Scientist: The surface this nanobody covers lies across two helices and the tail of its target, an HPr family phosphocarrier protein from Candidatus Poseidoniia. Numbering runs sequentially along each chain, not by an antibody scheme.

The target is: MAVENLVTVTNPVGLHARPVAQIVELARSLEVVITINKGETVGHGHSTLSMLAMGVVTGDEVVVRATGKDAEIAVQEVLAVLTSREPS

The starting binder is: QVQLVESGGGLVQAGGSLRLSCAASGRTISTYAVGWFRQAPGKEREFVAAISAILGITYYADSVKGRFTISRDNAKNTVYLQMNSLKPEDTAVYYCAAARYFIYFDDLERYADYWGQGTQVTVSS

Computed backbone of the complex, before any changes:
Amino acid sequence: MAVENLVTVTNPVGLHARPVAQIVELARSLEVVITINKGETVGHGHSTLSMLAMGVVTGDEVVVRATGKDAEIAVQEVLAVLTSREPS
Amino acid sequence: QVQLVESGGGLVQAGGSLRLSCAASGRTISTYAVGWFRQAPGKEREFVAAISAILGITYYADSVKGRFTISRDNAKNTVYLQMNSLKPEDTAVYYCAAARYFIYFDDLERYADYWGQGTQVTVSS
Repeated sequence: MAVENLVTVTNPVGLHARPVAQIVELARSLEVVITINKGETVGHGHSTLSMLAMGVVTGDEVVVRATGKDAEIAVQEVLAVLTSREPS
Repeated sequence: QVQLVESGGGLVQAGGSLRLSCAASGRTISTYAVGWFRQAPGKEREFVAAISAILGITYYADSVKGRFTISRDNAKNTVYLQMNSLKPEDTAVYYCAAARYFIYFDDLERYADYWGQGTQVTVSS
């Protein structure tokens, strides 16, 4: 099954080292393939380097995609990493 | 079928602490995000705190940040809300809710699959 969501990145650091590490940890713990797209630029959830290279910053719109058994929870957890509307 | 049961409410003096529990039965909620909401008499229900299912990412309303801590123990199928430095304005019925699909944590209310029946918290001055 494939799941995807368009989201605006609201966490204060964008897709930097810590958010990337969280996504890699998530991808290892689930049966899933995760990708993140900013336009035609693609980051792979199992690849720290590919995600850092995307240059995603706060305010960017990205598409989060997952395929596999755990696709639904994987997308939801990645959205949690990328979307912090929490002002505090 | 899942049933959520809140506990830990009660009467406490301002400045005091309480720990609320949201225990799930029927099936595990380990793949659910869980949120706490509260409703004071005559007011709309408002978001308090939420925690993600796997990574444990937490979100808090501004009014409780620094005072409340949400945590989860999937082995016990339970989510906790530690409430410190309580104020009279924290007086409300507190509800837990579980959801699988939502975009923003403060919108979790709209997508919740299961709700508890609530526990009363009363903070006296």

How do they meet?

Colleague: The binder's CDR2 loop hydrogen-bonds to target Glu77 and sets nonpolar side chains against Leu26, Ile73, Ala80 and Val81. Its CDR3 loop runs from target Glu72 to Arg85. Every structure and outcome here is a computed view of the interface, not a laboratory measurement.

Scientist: Briefly, what does A53L do to binding?

Colleague: It is predicted to impair it. Binder Ala53, in CDR2, hydrogen-bonds through its backbone to target Glu77. The mutant has no reliable placement on the target, so its contacts are unknown. Leucine may be too bulky where the backbone approaches so closely. The change is dropped.

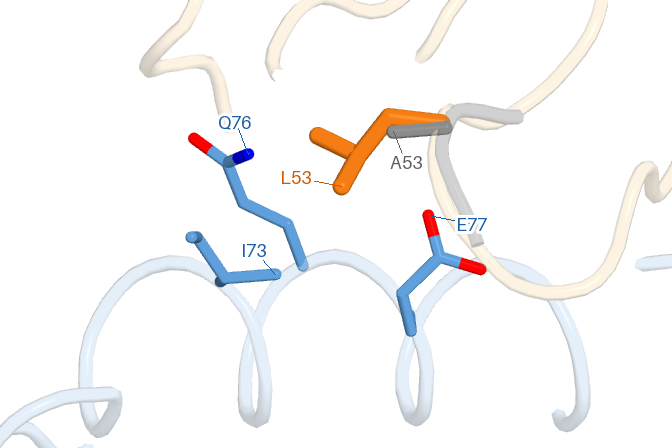
A53L near target Ile73, Gln76 and Glu77, with the old side chain gray, the new one orange and target residues blue. Dashes in these pictures mark polar contacts in a single prediction; the text goes by what most predictions agree on, which may be fewer bonds.

Scientist: If Y101L+F102N+I103A were the only difference from the starting design, would binding stay the same?

Colleague: No, it is expected to decrease. In CDR3, Tyr101 rests against and hydrogen-bonds to target Glu72, Phe102 lies on target Gln76 and bonds to it through the backbone, and Ile103 only grazes the target. The mutant's position is uncertain. Losing both rings may matter, but no single change can be blamed, and none is kept.

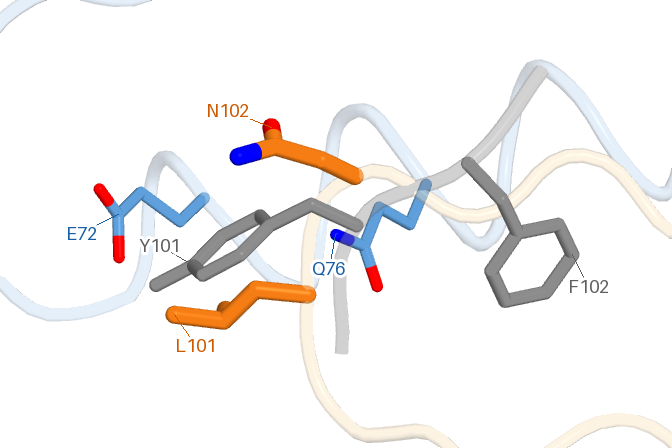
F102N and Y101L beside target Glu72 and Gln76.

Scientist: Does L55R raise, lower or preserve binding?

Colleague: It lowers predicted binding. Binder Leu55, in CDR2, sits against target Leu26 while its backbone bonds to Glu77. With arginine, no dependable arrangement emerges. A charged side chain probably suits that nonpolar neighbour poorly, and leucine stays.

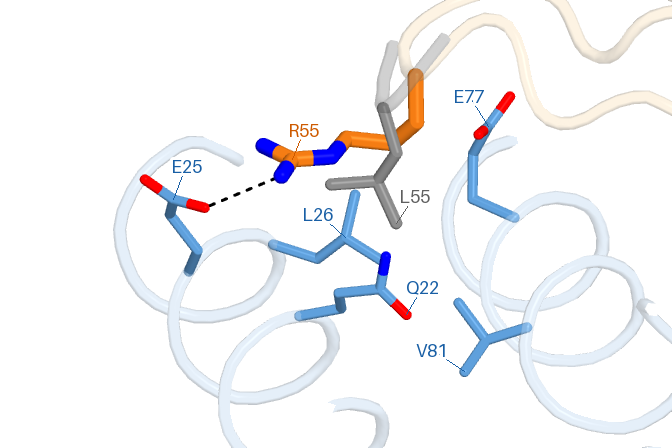
L55R among target Gln22, Glu25, Leu26, Glu77 and Val81.

Scientist: Would F102S likely compromise the binder's hold?

Colleague: Yes, the predicted hold weakens, and the mutant cannot be placed with confidence. Serine could in principle keep binder Phe102's backbone hydrogen bond to target Gln76, so I infer that the ring's packing matters. Phenylalanine stays.

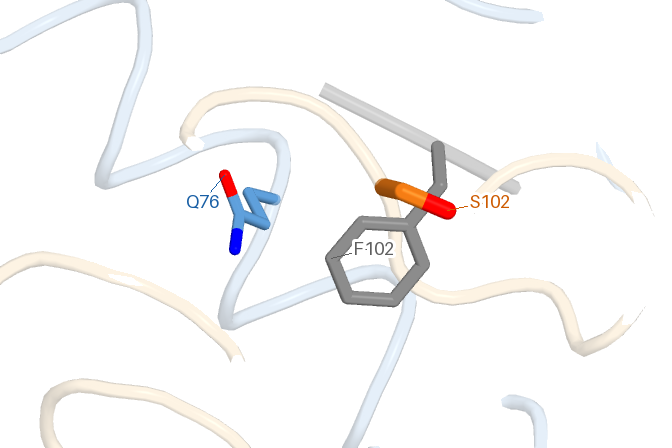
F102S next to target Gln76.

Scientist: In the model, does I57L tighten or loosen the complex?

Colleague: It loosens the modelled complex. Binder Ile57, in CDR2, covers target Ala80 and Val81, and where leucine would sit is unresolved. Both are nonpolar and equal in size, which suggests that this patch is sensitive to how the side chain branches. The change is discarded.

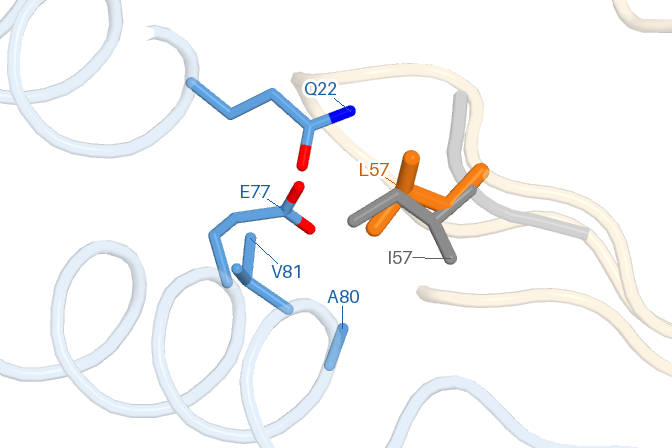
I57L near target Gln22, Glu77, Ala80 and Val81.

Scientist: Quick check on F105V: gain, loss or wash?

Colleague: A predicted loss. Binder Phe105, in CDR3, leans on target Ala80, and the mutant has no trustworthy bound geometry. Valine may be too short to reach a residue as small as alanine. The starting design is still the best design so far.

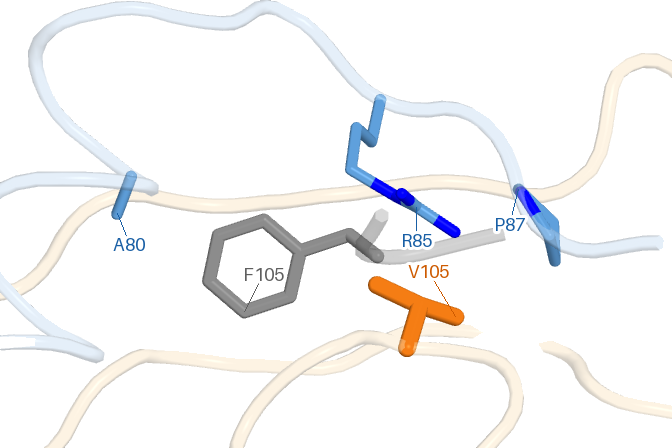
F105V with target Ala80, Arg85 and Pro87.

Scientist: In brief, how does I54L+F102Y+I103A affect binding?

Colleague: It has essentially no predicted effect. At binder position 54, leucine keeps the contacts with target Ile73 and Glu77 but trades Leu26 for Leu30. Binder Tyr102 still lies on target Gln76, without the backbone hydrogen bond, and Ala103 stays marginal. Binder Tyr59 gains a hydrogen bond to target Arg85. Keeping 54 nonpolar and 102 aromatic seems tolerable, though gains and losses could be cancelling. These changes are not carried forward.

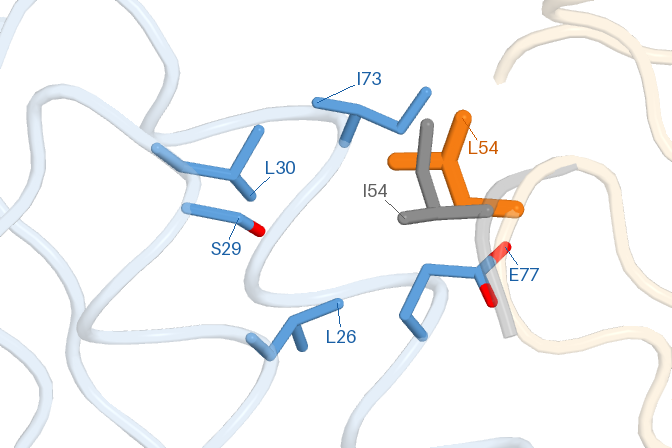
I54L among target Leu26, Ser29, Leu30, Ile73 and Glu77.

Scientist: With F102D as the only difference, would binding remain the same?

Colleague: No, the prediction is a decrease. The binder loses the ring that lies on target Gln76, and no convincing complex results. A negative charge near target Glu77 may hurt, but neutral serine also does worse, so the missing ring is the likelier shared cause. Phe102 remains.

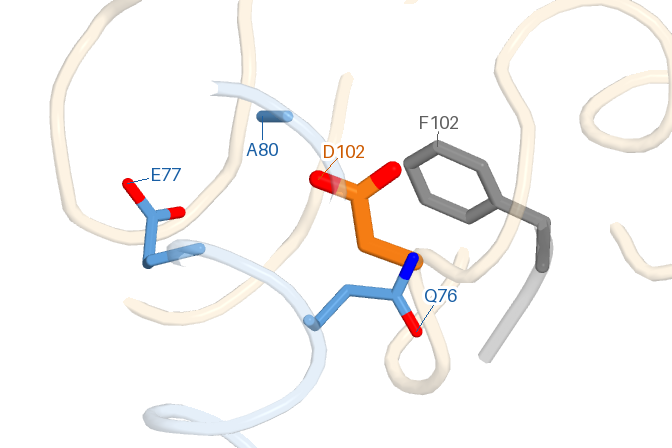
F102D laid onto the earlier design's pose, with target Gln76, Glu77 and Ala80.

Scientist: Tell me whether T31F+A53Y+L55N raises, lowers or preserves binding.

Colleague: It lowers computed binding. Binder Thr31, in CDR1, only brushes target Ile73, while Ala53 and Leu55 both bond to target Glu77 through their backbones. The new contacts cannot be read reliably. Crowding at 53 and lost nonpolar packing at 55 would fit the earlier mutants, but the effects cannot be separated. All three are dropped.

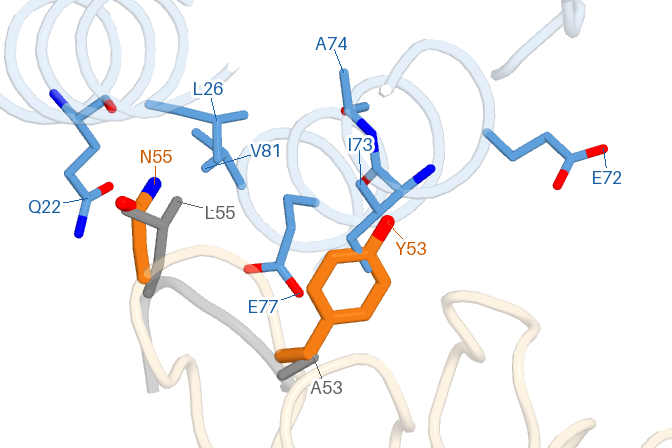
A53Y and L55N laid onto the earlier design's pose, near target Leu26, Ile73 and Glu77.

Scientist: Is Y101M likely to compromise the hold?

Colleague: Unlikely; the hold is predicted to tighten. Binder Met101 keeps tyrosine's packing against target Glu72 but gives up its hydrogen bond, and binder Tyr59 loses contact with target Ser84. Those losses do not explain a gain, although flexible methionine may fit more easily. This mutant becomes the best design so far.

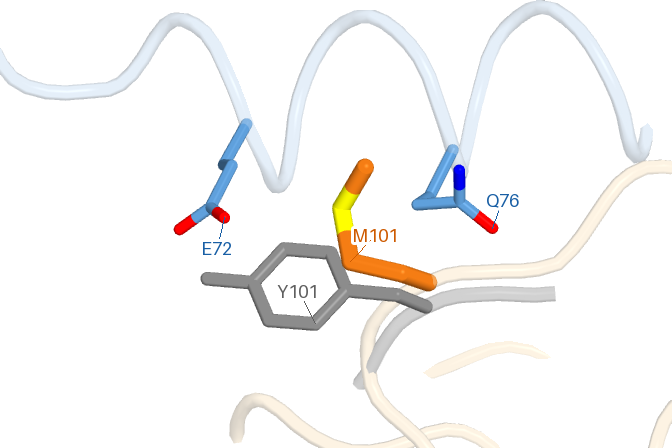
Y101M beside target Glu72 and Gln76.

Scientist: Does I103D tighten or loosen the modelled complex?

Colleague: It tightens it greatly in the prediction. Binder Ile103 only skims target Leu6 and Leu79, whereas Asp103 hydrogen-bonds to Asn5 on a target strand. Elsewhere, binder Arg100 gains a salt bridge to target Glu72, Phe102 reaches target Leu79, and Tyr59 meets target Glu86. A carboxylate is a good acceptor for asparagine's amide, and this anchor may help seat the whole of CDR3. I103D is carried forward with Y101M.

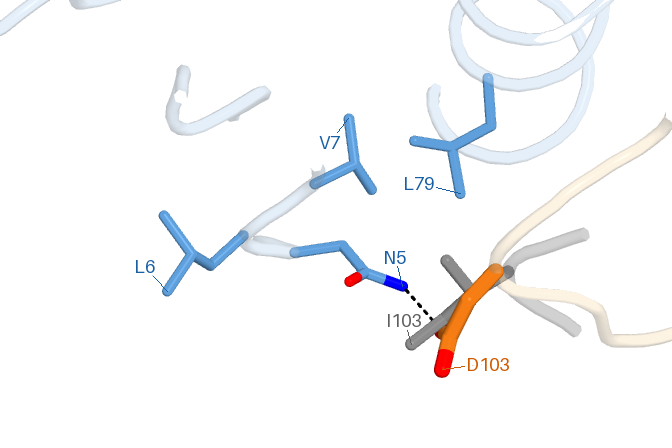
I103D near target Asn5, Leu6, Val7 and Leu79.

Scientist: Quick check on I54T+R100E+D106E: gain, loss or wash?

Colleague: A large predicted loss. In the best design so far, Ile54 nestles against target Leu26, Ile73 and Glu77, and Arg100 pairs with target Glu72. Binder Asp106 hydrogen-bonds to target Thr10 and Thr83 and forms a salt bridge with Arg85. The mutant's placement is unreliable. Threonine offers less nonpolar surface, Glu100 could repel target Glu72, and Glu106 may overreach, but their shares are unknown. None is kept.

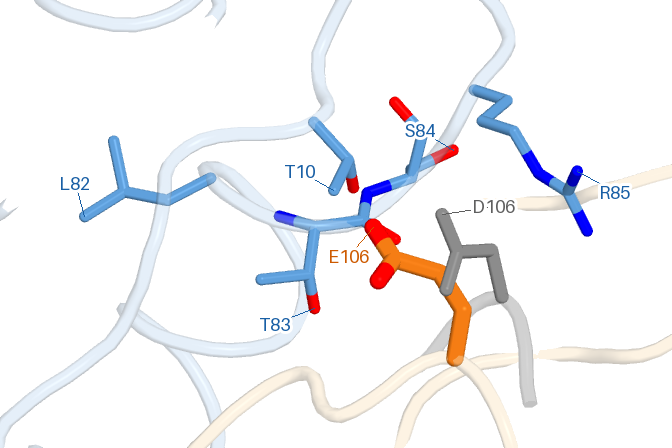
D106E laid onto the earlier design's pose, near target Thr10, Thr83 and Arg85.

Scientist: If M101R alone separated a mutant from the best design so far, would binding hold steady?

Colleague: No, it is predicted to fall sharply. Binder Met101 lies against target Glu72 and Gln76, while arginine hardly reaches either, despite its charge being opposite to glutamate's. Binder Phe102 loses target Leu79, Tyr104 loses its packing on target Thr8, and Phe105 loses its backbone bond to target Thr83. Binder Thr31 gains contact with target Ile73, but CDR3 appears less well seated in this setting. The mutant is set aside.

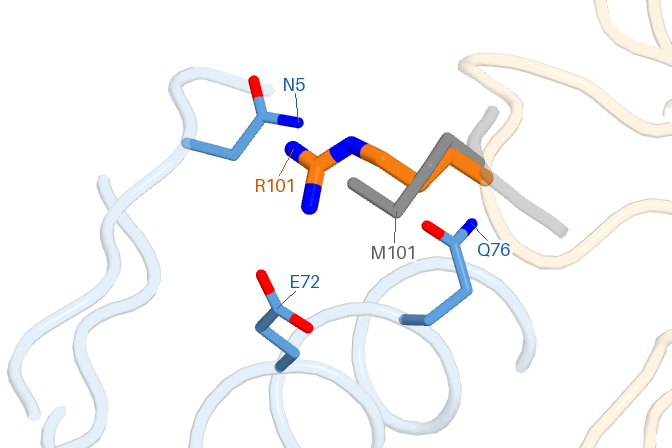
M101R with target Asn5, Glu72 and Gln76.

Scientist: Does G56Y+A99V+M101R raise, lower or preserve binding?

Colleague: It raises predicted binding. In CDR2, Tyr56 only grazes target Glu77, as glycine does. In CDR3, neither alanine nor valine at 99 has a lasting target contact. Binder Arg101 rests on target Gln76 but lacks methionine's packing on Glu72. These contacts do not explain the gain. Since M101R alone does so poorly, one or both companions must alter the picture, perhaps by shaping the loops. All three changes are carried forward.

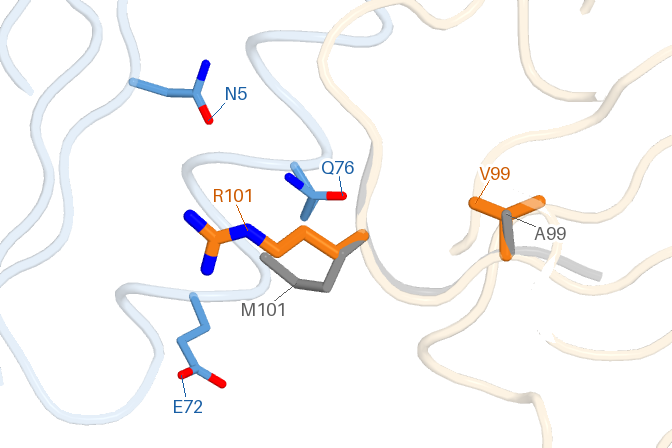
M101R and A99V with target Asn5, Glu72 and Gln76.

Scientist: Would Y104L likely compromise the hold?

Colleague: Yes, the computed hold weakens severely. Binder Tyr104, in CDR3, spreads across target Val7, Thr8, Thr10 and Thr83 and hydrogen-bonds to the backbone of Thr8. Leucine makes no persistent contact, presumably because it lacks the ring's reach and the hydroxyl. CDR2 is affected too: Leu55 loses target Leu26, Thr58 loses its bond to target Ser84, and Tyr59 trades target Arg85 for Ala80 and Thr83. Tyrosine stays.

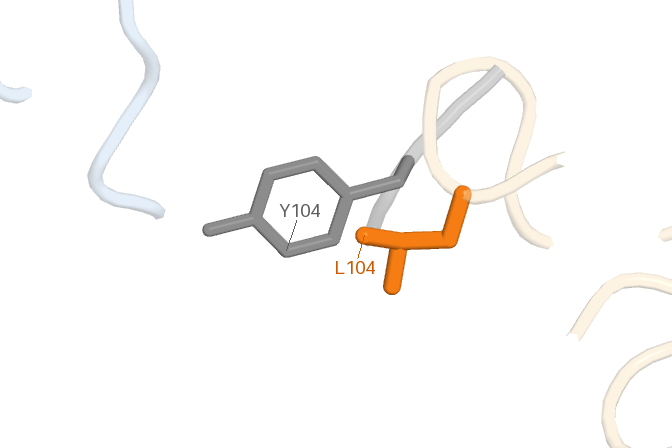
Y104L with the old binder laid onto the new pose and no target residue close enough to draw.

Scientist: In the model, does I57H tighten or loosen the complex?

Colleague: The modelled complex loosens. Binder His57 keeps isoleucine's packing on target Ala80 and Val81 and adds hydrogen bonds to Gln22, Ser84 and the Ala80 backbone. Binder Tyr59 also gains contact with target Ser84. However, binder Thr58 loses its backbone bond to that serine, and Phe105 loses its packing on target Thr83 and Ser84. As with leucine, a different shape may fit less well, and added hydrogen bonds need not compensate. Isoleucine stays.

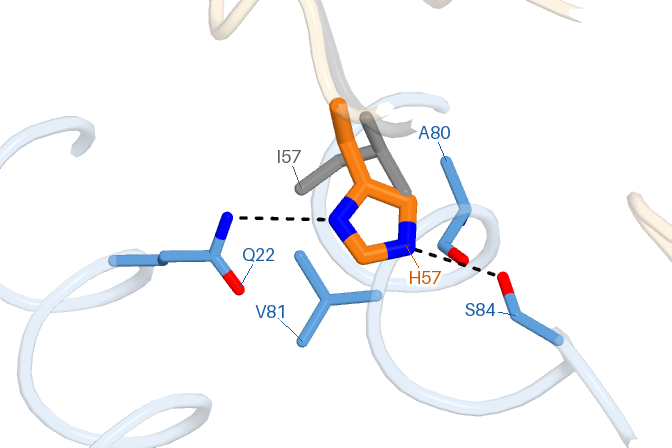
I57H among target Gln22, Ala80, Val81 and Ser84.

Scientist: Which design is best overall?

Colleague: The one carrying G56Y+A99V+Y101R+I103D relative to the start. Its predicted binding is far better, and its interface is modelled with confidence.

Its sequence is: QVQLVESGGGLVQAGGSLRLSCAASGRTISTYAVGWFRQAPGKEREFVAAISAILYITYYADSVKGRFTISRDNAKNTVYLQMNSLKPEDTAVYYCAAVRRFDYFDDLERYADYWGQGTQVTVSS

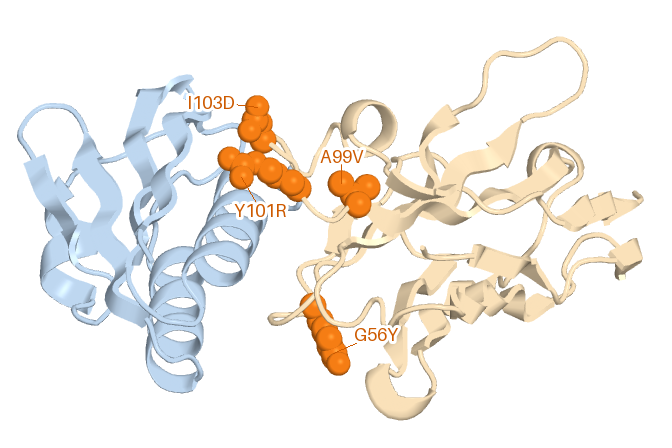
The whole final complex, with the target pale blue, the binder pale orange and the side chains that differ from the start as orange spheres.

Scientist: So what does this target want from a binder?

Colleague: In CDR2, the predictions favor hydrogen bonds to target Glu77 from Ser52 and the backbone of residues 53 to 55, with a small side chain at 53. They favor nonpolar side chains at 54 and 55 around target Leu26, and isoleucine at 57 over target Ala80 and Val81.

In CDR3, they favor an aromatic ring at 102 against target Gln76, aspartate at 103 for target Asn5, and tyrosine at 104 reaching the target strand at Thr8. Phe105 covers target Ala80, and Asp106 pairs with target Arg85, though that aspartate is never changed alone. Position 101 depends on context: methionine improves on tyrosine, while arginine is favored only alongside G56Y+A99V.

The predictions argue against bulk at 53, arginine at 55, reshaping 57 even conservatively, and removing the rings at 102, 104 or 105.